# An antibody Fv against a DUF6262 family protein from Streptomyces

## The target and its site

The target is a DUF6262 family protein from Streptomyces, and the sequence used may be one domain of it. The binder is an antibody Fv, written here as VH and VL. Everything in this review, structures and binding outcomes alike, was computed; nothing was measured.

Target sequence: MNKRPDDAVPETVPPADRRIAALWQAAQNKHQLAVQRAEAGIRRLVKRGEEINFRAVARAAGVSLDFLYAHTDLRKRIETLRSQ

Starting design, VH then VL: VH: QVQLVQSGAEVKKPGASVKVSCKASGYPFIMGIFHWVRQAPGQGLEWMGTIEMVFGSTNYAQKFQGRVSMTRDTSTSTVYMELSSLRYEDTAVYYCARPDYDYDGSDDEDGGGLFAYWGQGTLVTVSS VL: QSVLTQPASVSGSPGQSITISCTGTSSDVDGLDYVSWYQQHPGKAPKLMIYEVSKRPSGVSSRFSGSKSGNTASLTISGLQAEDEADYYCFSYGMEDGGVFGGGTKLTVL

A model of the two together, with the target as the first chain:
């Protein structure tokens, strides 16, 4: 009860490698949240009948333009909605 | 503090392939989007495409579709660009570049642009 | 494929202001809302000077400014200095081809 499982660092990973692995996990989490924010931002703009473009989505979602253009599914979705 | 270190110069024959590496290091090193840009001698910059490090998603310039392949190795924080069916006009310096810190936009206060950090460049010479 | 047209060269004297243009085709005016500008000295990698039309990264002199009107983006350098002599490139995303650089502009300081 007094020992948390997450206090343990995998014993086969050197300290520097454990730090890099933690940075990767944090980046993966941020990426997933950014995808979710982008999807929610798009849905809000569509629901409100607001103009759809990359700048509007970036602002509504709190994500960078680089992220939107680099993410193929999001990019194509925005391009499609913009033309409507 | 972000450093992008590329593999060394290469000499290739027409019809061969070349694979250039770009290793990211430094704190805070963060997964994100990496771009590849080339520059032929005495000429301008040419965007080749992007690879997103976390899922490996790619977006290639149409000129290179079918000849370029971008991959990554998350365990070594390295991205790769492979160009096949090399021609004499593919002789160029090949750069990797990336935006500041996290590409998801949440930490991009000053760098905002696509190419905030650049590798040192890799000269690829196509010669018979 | 999208094309960004820049003048091949511009020149100015120390202390003057100069402007470098970057003109897109009519097909992607939205792409120019996200134009970025790069400075390149001989033998070196490019350096980001301006992003999203007019924003300056930390450490870039306020002598560098950007603007956009219609399908033309502009980089303006005021108080021209000898070290500003370099090649300058604009970059923007296009609709279907991803990104594209302009052809580049050689700035000569006389």
């Amino acid at each position: 009860m007094n020992k948390r499982p997450d206090d343990a660092v995998p014993e086969t990973v050197p300290p520097a490698d454990r730090r890099i692995a933690a940075l990767w996990q944090a980046a993966q989490n941020k990426h997933q949240l950014a995808v979710q924010r982008a999807e929610a931002g798009i849905r809000r703009l569509v629901k409100r009948g607001e103009e759809i473009n990359f700048r509007a989505v970036a602002r509504a979602a709190g994500v960078s333009l680089d992220f939107l253009y680099a993410h193929t599914d999001l990019r194509k979705r925005i391009e499609t909605l913009r033309s409507q | 503090q972000v450093q992008l270190v590329q593999s060394g110069a290469e000499v290739k024959k027409p019809g061969a392939s070349v694979k250039v590496s770009c290793k990211a290091s430094g704190y805070p090193f963060i997964m994100g989007i990496f771009h590849w840009v080339r520059q032929a001698p005495g000429q301008g910059l040419e965007w080749m495409g992007t690879i997103e490090m976390v899922f490996g998603s790619t977006n290639y310039a149409q000129k290179f579709q079918g000849r370029v392949s971008m991959t990554r190795d998350t365990s070594t924080s390295t991205v790769y660009m492979e160009l096949s069916s090399l021609r004499y006009e593919d002789t160029a310096v090949y750069y990797c570049a990336r935006p500041d810190y996290d590409y998801d936009g949440s930490d991009d206060e000053d760098g905002g642009g696509l190419f905030a950090y650049w590798g040192q460049g890799t000269l690829v010479t196509v010669s018979s | 494929q999208s094309v960004l047209t820049q003048p091949a060269s511009v020149s100015g004297s120390p202390g003057q202001s100069i402007t470098i243009s970057c003109t897109g085709t009519s097909s992607d005016v939205d792409g120019l809302d996200y134009v970025s500008w790069y400075q390149q000295h001989p033998g070196k990698a490019p350096k980001l000077m301006i992003y999203e039309v007019s924003k300056r990264p930390s450490g870039v002199s306020s002598r560098f400014s950007g603007s956009k009107s219609g399908n033309t983006a502009s980089l303006t350098i005021s108080g021209l200095q000898a070290e500003d002599e370099a090649d300058y490139y604009c970059f923007s995303y296009g609709m279907e081809d991803g990104g594209v650089f302009g052809g580049g502009t050689k700035l000569t300081v006389l």

Numbering runs sequentially along each chain, so it does not follow an antibody scheme. The site on the target is mostly helical. One stretch runs through Leu23, Trp24, Ala27, Lys30 and His31, and is greasy at one end and polar at the other. A second surface holds Arg55, Leu65, Asp66 and Tyr69. In the starting model, VH covered most of the first and VL sat on the second. Each mutant was compared with the reference, meaning the best design so far, which at first was the starting design.

## CDR-H1 and its neighbours, from Leu23 to Asp66

The first mutant combined three swaps: Y27E and L114H in VH, and Y34R in VL. VH Tyr27 had packed on the target's Arg19 and Leu23, VH Leu114 on Asp66, and VL Tyr34 on Arg55 and Leu65. Against the reference, this triple mutant was predicted to lose on affinity. The model gave no trustworthy pose, so its new contacts are unknown. One likely problem is that VL Arg34 would bring positive charge towards the target's Arg55, but the three swaps cannot be separated. The starting design remained the reference.

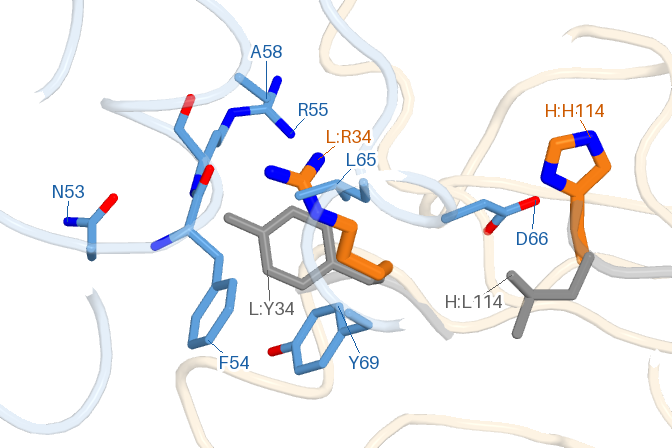
VL Y34R and VH L114H laid onto the earlier design's pose, near target residues Arg55, Leu65 and Asp66, with old side chains gray, new ones orange and the target's residues blue. Dashes in these pictures mark polar contacts in a single prediction; the text counts only contacts that most of the models share.

The next mutant carried M31F alone, in VH. Met31 had packed on the target's Trp24 and Ala27. The mutant was assessed for binding to the target, and was predicted to bind far more strongly than the reference. Phe31 kept both contacts and added Ile20 and Leu23, while VH Tyr103 gained a backbone-to-backbone hydrogen bond with Ser64. The probable reason is that an aromatic ring suits this greasy patch. M31F was carried forward.

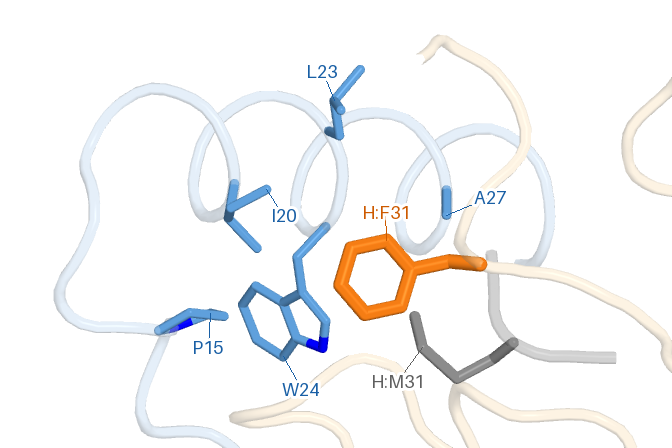
VH M31F beside target residues Ile20, Leu23, Trp24 and Ala27.

P99H, in VH, changed a residue at the base of CDR-H3 that made only marginal contact with the target's Asp66. In this model, P99H appeared to leave the binder far worse at binding the target. No reliable pose came with it, and so slight an original contact does not explain so large a loss. The reference stayed as it was.

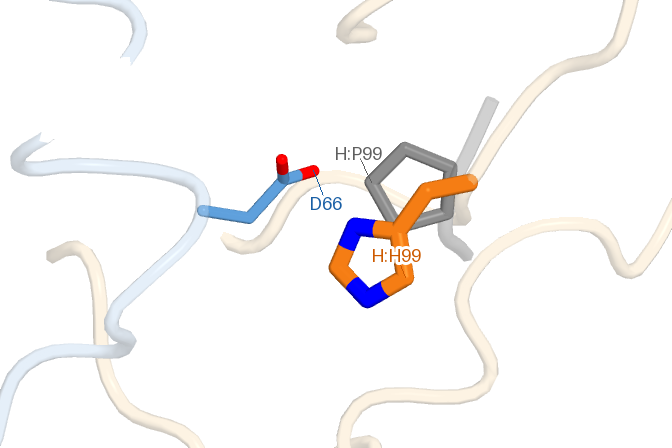
VH P99H near target residue Asp66.

## CDR-H2 and CDR-L3, from His31 to Tyr69

The next mutant paired VH E52I with VL Y93F. Glu52 had packed on the target's His31. Tyr93 had packed on Leu65, Asp66 and Tyr69, and hydrogen-bonded to Asp66. The binding of this double mutant was predicted to be far weaker than that of the reference, which was kept. The new pose could not be trusted. Phe93 has no hydroxyl with which to replace the hydrogen bond to Asp66, a plausible part of the loss, though E52I may share the blame.

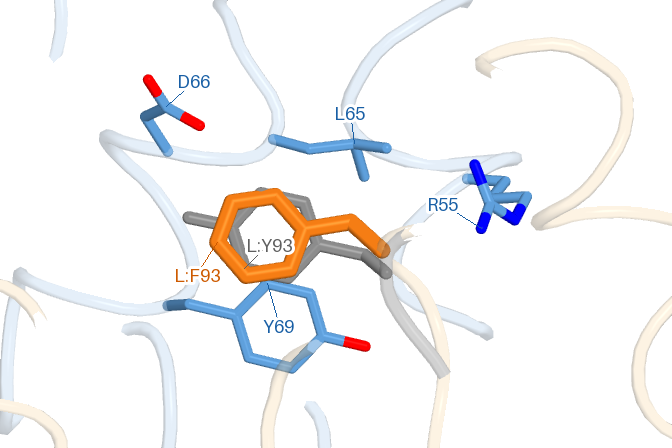
VL Y93F laid onto the earlier design's pose, near target residues Leu65, Asp66 and Tyr69.

VH V54I was then tried with VL D30G. Val54 had packed on the target's Ala27 and Gln28, while Asp30 had only grazed Arg55. It would seem that the pair left predicted affinity for the target far lower, and neither swap was kept. With no dependable pose, the contacts cannot say why. The larger Ile54 may have fitted poorly, or the lost negative charge near Arg55 may have mattered.

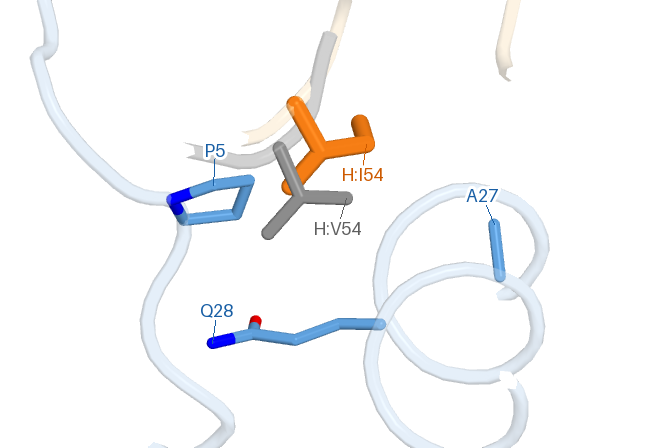
VH V54I near target residues Ala27 and Gln28.

Another mutant joined VH N59Q to VL Y93E. Asn59 had packed on the target's Tyr69 and Arg75; Tyr93 still held its place against Leu65, Asp66 and Tyr69. Let's talk about this pair: it was predicted to hurt binding badly, and the reference stood. Again there was no usable pose. Glu93 would probably be repelled by the target's Asp66, since both are negative, but N59Q was not tested apart from it.

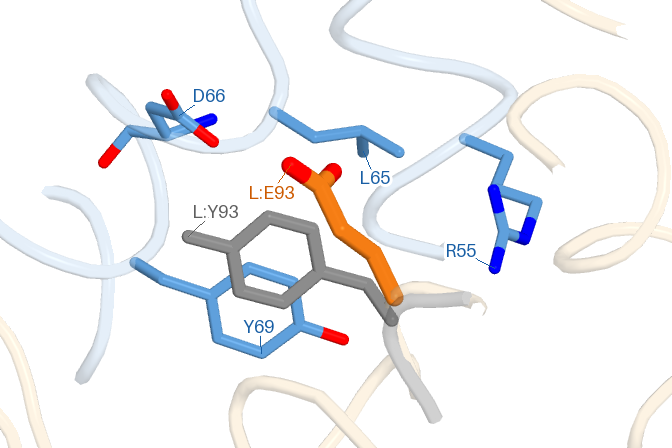
VL Y93E laid onto the earlier design's pose, near target residues Leu65, Asp66 and Tyr69.

## The outer contacts, from Ile20 to Arg75

Three swaps came next: I30V and T58L in VH, and G98L in VL. Ile30 had packed on the target's Ile20 and Leu23, Thr58 had made a backbone hydrogen bond to Arg75, and Gly98 had skimmed Tyr69. Against the reference, the mutant was predicted to lose heavily on affinity, and it was dropped. Val30 kept Leu23 but not Ile20, the backbone hydrogen bond of residue 58 moved to Thr72, and Leu98 packed on Arg75. The pose shifted, and VH His35 lost its hydrogen bond to Asp66. The smaller Val30 may have filled the greasy patch less well, although the shift blurs any single cause.

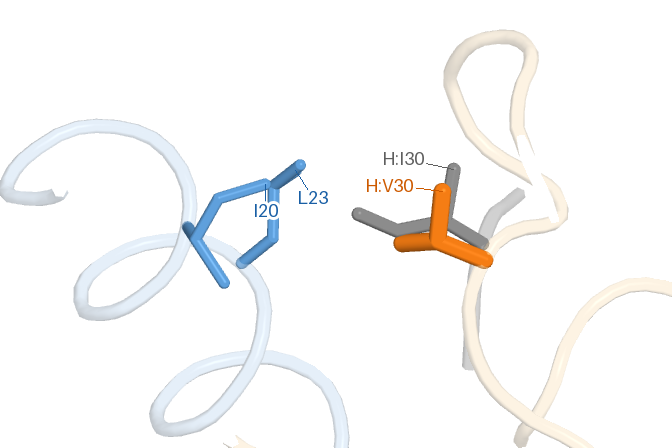
VH I30V near target residues Ile20 and Leu23.

The following mutant changed CDR-H3 at three places: Y101G, S106D and D107T. Tyr101 had packed on the target's Ser64, Ser106 had brushed Gly62, and Asp107 had no steady contact. Assessed for binding to the target, the mutant was predicted to bind far less strongly than the reference, which was retained. Asp106 did form a salt bridge with Arg37, and Thr107 lightly met Gly62, Val63 and Ser64. But Gly101 touched nothing steadily, the pose shifted, and His35 again lost its hydrogen bond to Asp66. The new salt bridge probably did not repay the loss of Tyr101's bulk and the contacts that went with the shift.

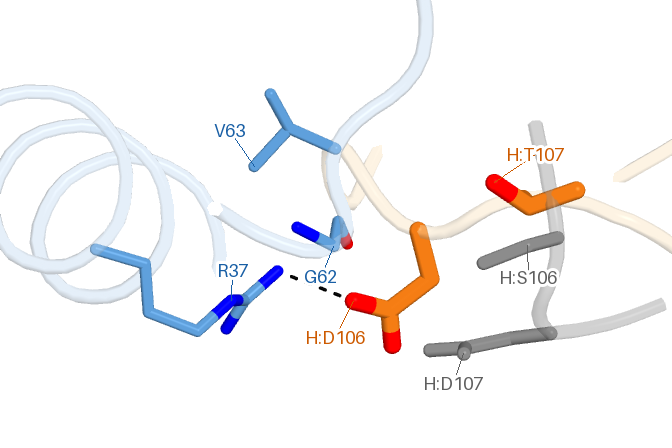
VH D107T and S106D, with the old binder laid onto the new pose, near target residues Arg37, Gly62 and Val63.

## CDR-L1 and the His31 side of CDR-H2

V29S in VL altered a residue with no steady contact to the target. In this model, V29S appeared to leave the binder better at binding the target, and it was carried forward. Ser29 made no steady contact either, and the only listed change was that VH Ile33 lost its packing on Ala70. The contacts do not explain the gain.

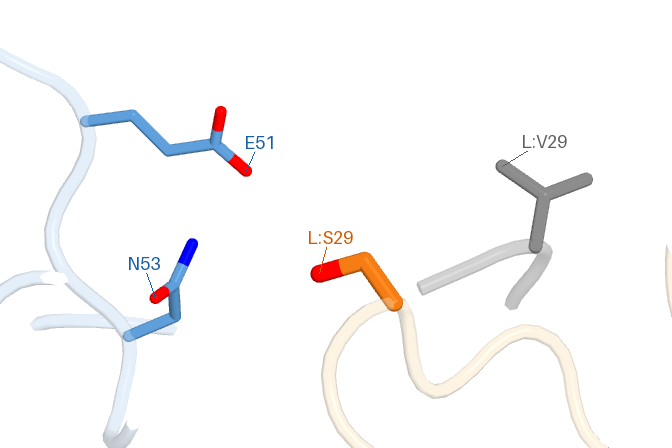
VL V29S, with the old binder laid onto the new pose, near target residues Glu51 and Asn53.

Two VH swaps followed, E52D and A116Q. Glu52 had packed on and hydrogen-bonded to the target's His31; Ala116 had no steady contact. The binding of this mutant was predicted to be stronger than that of the reference, and both swaps were kept. Asp52 only grazed His31, and Gln116 touched nothing steadily. Elsewhere, the side chain of VH Ser57 hydrogen-bonded to the backbone of Ala70, VL Asp30 formed a salt bridge with Arg55, and VH Asp104 exchanged Arg37 for Lys30. The shorter Asp52 may have let the surroundings settle differently, but the two swaps were not separated.

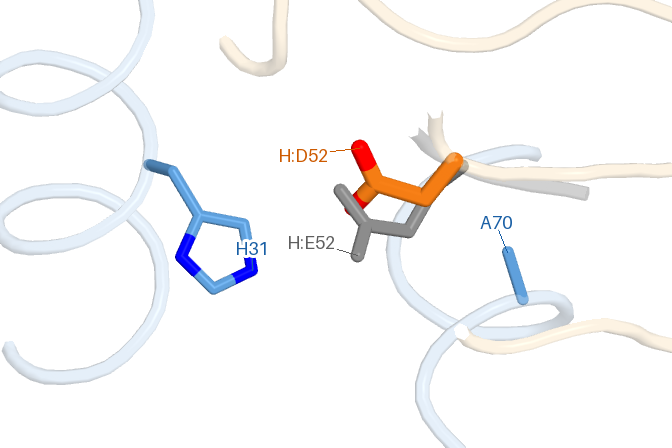
VH E52D near target residues His31 and Ala70.

## CDR-L3 and CDR-L1 over Leu65, Asp66 and Tyr69

The next mutant combined VH L114H with VL Y93H and G94S. Leu114 had packed on the target's Asp66, Tyr93 on Leu65, Asp66 and Tyr69, and Gly94 had made a backbone hydrogen bond to Tyr69. It would seem that these swaps left predicted affinity far lower, so none was kept. His93 held the packing and even hydrogen-bonded to Asp66. However, His114 scarcely met Asp66, and Ser94 lost the backbone hydrogen bond. Those losses may have outweighed the gain.

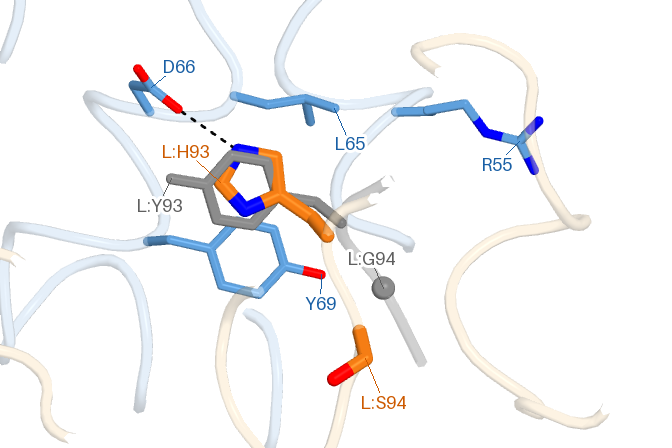
VL Y93H and G94S near target residues Leu65, Asp66 and Tyr69.

VH G105P was then joined to VL Y34F and Y93N. Gly105 had slightly touched the target's Ser64, Tyr34 had packed on Arg55 and Leu65, and Tyr93 on Leu65, Asp66 and Tyr69. Let's talk about this trio: it was predicted to help binding, and all three swaps were carried forward. Pro105 packed on Val63 and Ser64, Phe34 kept both of Tyr34's contacts, and Asn93 kept Leu65 and Tyr69 while making a backbone hydrogen bond to Tyr69. VH Asp104 now paired with Arg37 and Asp107 with Lys30, though VL Asp30 lost its salt bridge with Arg55. Pro105's added bulk against the loop is one plausible contributor; no swap was isolated.

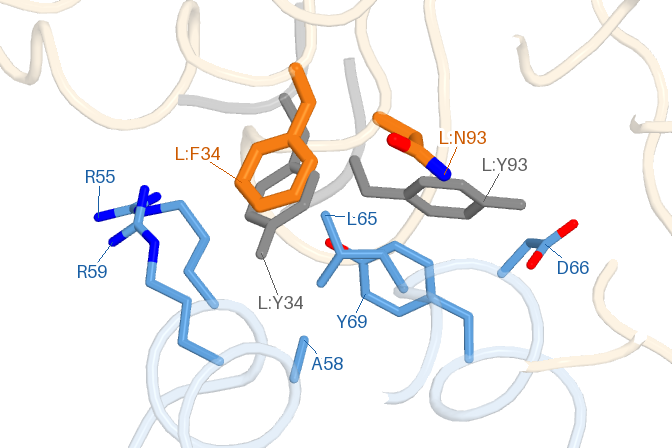
VL Y93N and Y34F near target residues Arg55, Leu65, Asp66 and Tyr69.

## The polar stretch from Lys30 to Arg75

D102F, in VH, replaced an acid that lay close to the target's Ala27 and Lys30 with little firm contact. Against the reference, the mutant was predicted to lose on affinity by a wide margin, and it was set aside. Its pose was not reliable. The swap removed a negative charge near Lys30, which may account for part of the loss.

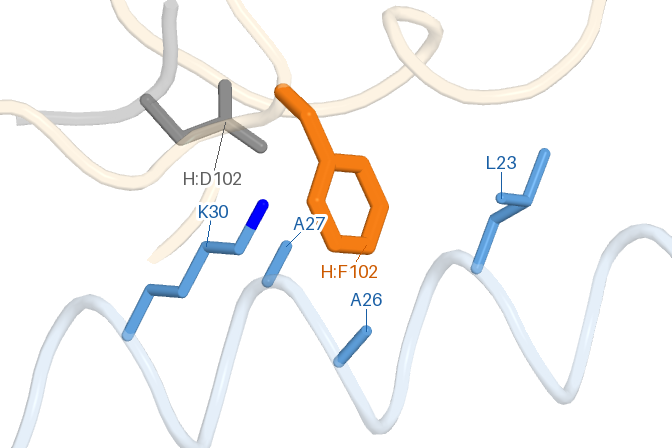
VH D102F laid onto the earlier design's pose, near target residues Ala27 and Lys30.

N59D, also in VH, was tested alone. Asn59 had packed on the target's Tyr69 and hydrogen-bonded to Arg75. Assessed for binding, the mutant was predicted to bind far less strongly than the reference, which was kept. Asp59 formed a salt bridge with Arg75, but its packing on Tyr69 was gone, and the pose shifted. VH His35 lost Asp66, Phe55 lost His71, and Tyr103 lost a backbone hydrogen bond to Ser64. Added charge here probably did not make up for what the neutral side chain had supported.

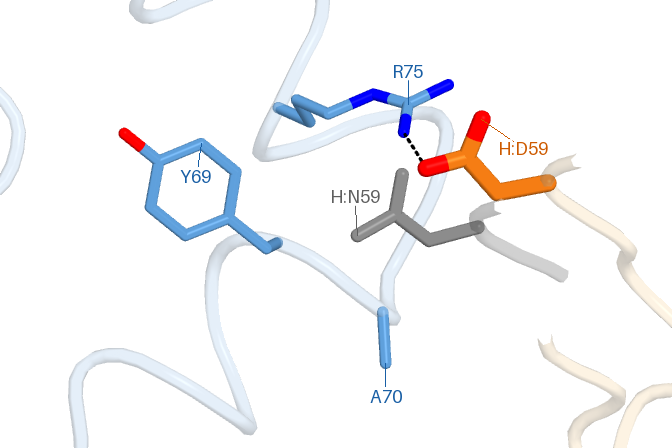
VH N59D near target residues Tyr69 and Arg75.

In F29M, VH Phe29 had only light contact with the target's Lys30. In this model, F29M appeared to leave the binder far worse at binding the target, and the reference held. Met29 made no steady contact. Salt bridges from VH Asp107 to Lys30 and from VL Asp33 to Arg59 also disappeared, as did a backbone hydrogen bond from VH Tyr103 to Ser64. Losing the aromatic ring may have disturbed the loop, but the direct contacts alone do not explain the size of the drop.

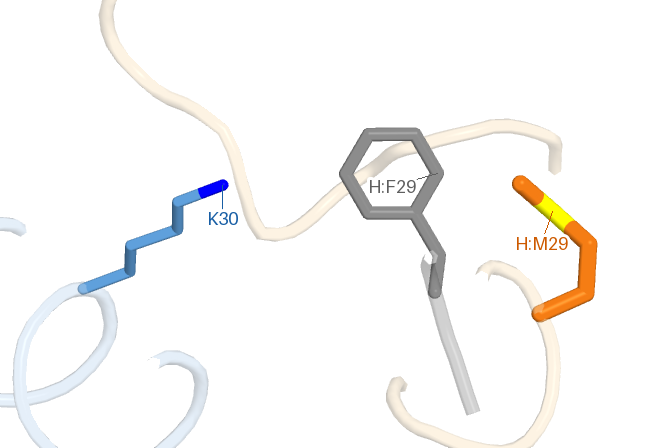
VH F29M near target residue Lys30.

Y103E changed a central VH residue. Tyr103 had packed on the target's Lys30, His31, Ala34 and Phe67, and its backbone had hydrogen-bonded with Ser64. The binding of this mutant was predicted to be far weaker than that of the reference, which was left unchanged. Glu103 just grazed His31, and the pose shifted. The likely reason is that a charged, non-aromatic side chain could not replace the ring's broad packing, even with Lys30 close by.

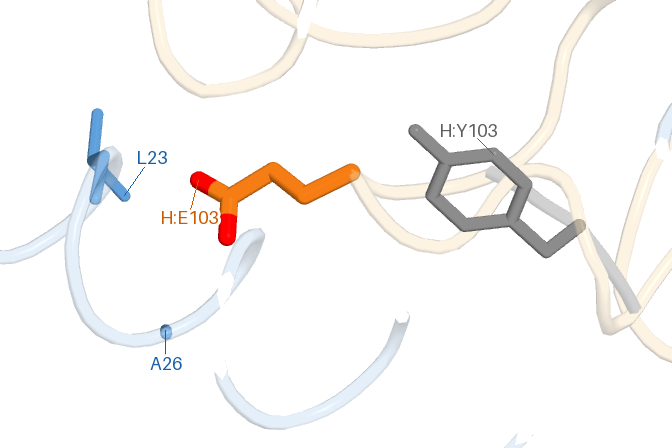
VH Y103E, with the old binder laid onto the new pose, near target residues Leu23 and Ala26.

## The best design and what this target wants

The best design carried M31F, E52D, G105P and A116Q in VH, and V29S, Y34F and Y93N in VL. It was predicted to bind far more strongly than the starting design, and the model was confident of its interface.

Final design, VH then VL: VH: QVQLVQSGAEVKKPGASVKVSCKASGYPFIFGIFHWVRQAPGQGLEWMGTIDMVFGSTNYAQKFQGRVSMTRDTSTSTVYMELSSLRYEDTAVYYCARPDYDYDPSDDEDGGGLFQYWGQGTLVTVSS VL: QSVLTQPASVSGSPGQSITISCTGTSSDSDGLDFVSWYQQHPGKAPKLMIYEVSKRPSGVSSRFSGSKSGNTASLTISGLQAEDEADYYCFSNGMEDGGVFGGGTKLTVL

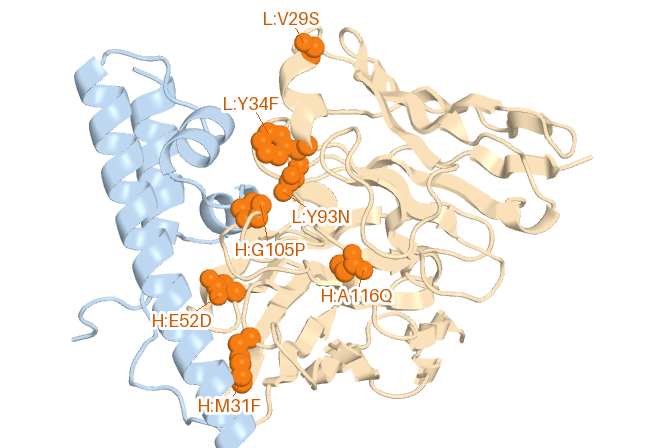
The whole final complex, with the target pale blue, the binder pale orange, and the side chains that differ from the start shown as orange spheres.

The predictions favor an aromatic side chain at VH 31, where Phe packs on the target's Ile20, Leu23, Trp24 and Ala27. This is the clearest lesson, because M31F was tested alone. They also favor keeping Tyr at VH 103, against Lys30, His31, Ala34 and Phe67, and avoiding Glu there. VH 59 is best left as Asn, which meets both Tyr69 and Arg75; Asp lost heavily by itself, and Gln lost in a pair.

Pro99, Phe29 and Asp102 in VH should also stay, since each single swap tried there was costly in prediction, even though their direct contacts were slight. Acids at VH 104 and 107 can pair with the target's Arg37 and Lys30, but a new salt bridge is not enough if packing or the pose is lost.

Other lessons are less certain because the swaps came together. Leu at VH 114 looks preferable to His, which appeared in two losing mutants. At VL 34, Phe was accepted and Arg was not, in keeping with a greasy ring over Leu65 and beside the positive Arg55. At VL 93, Asn was part of a winning trio, while Phe, Glu and His each appeared in losing combinations. Extra negative charge facing Asp66 is best avoided there, but the case for Asn itself still needs a single-swap test.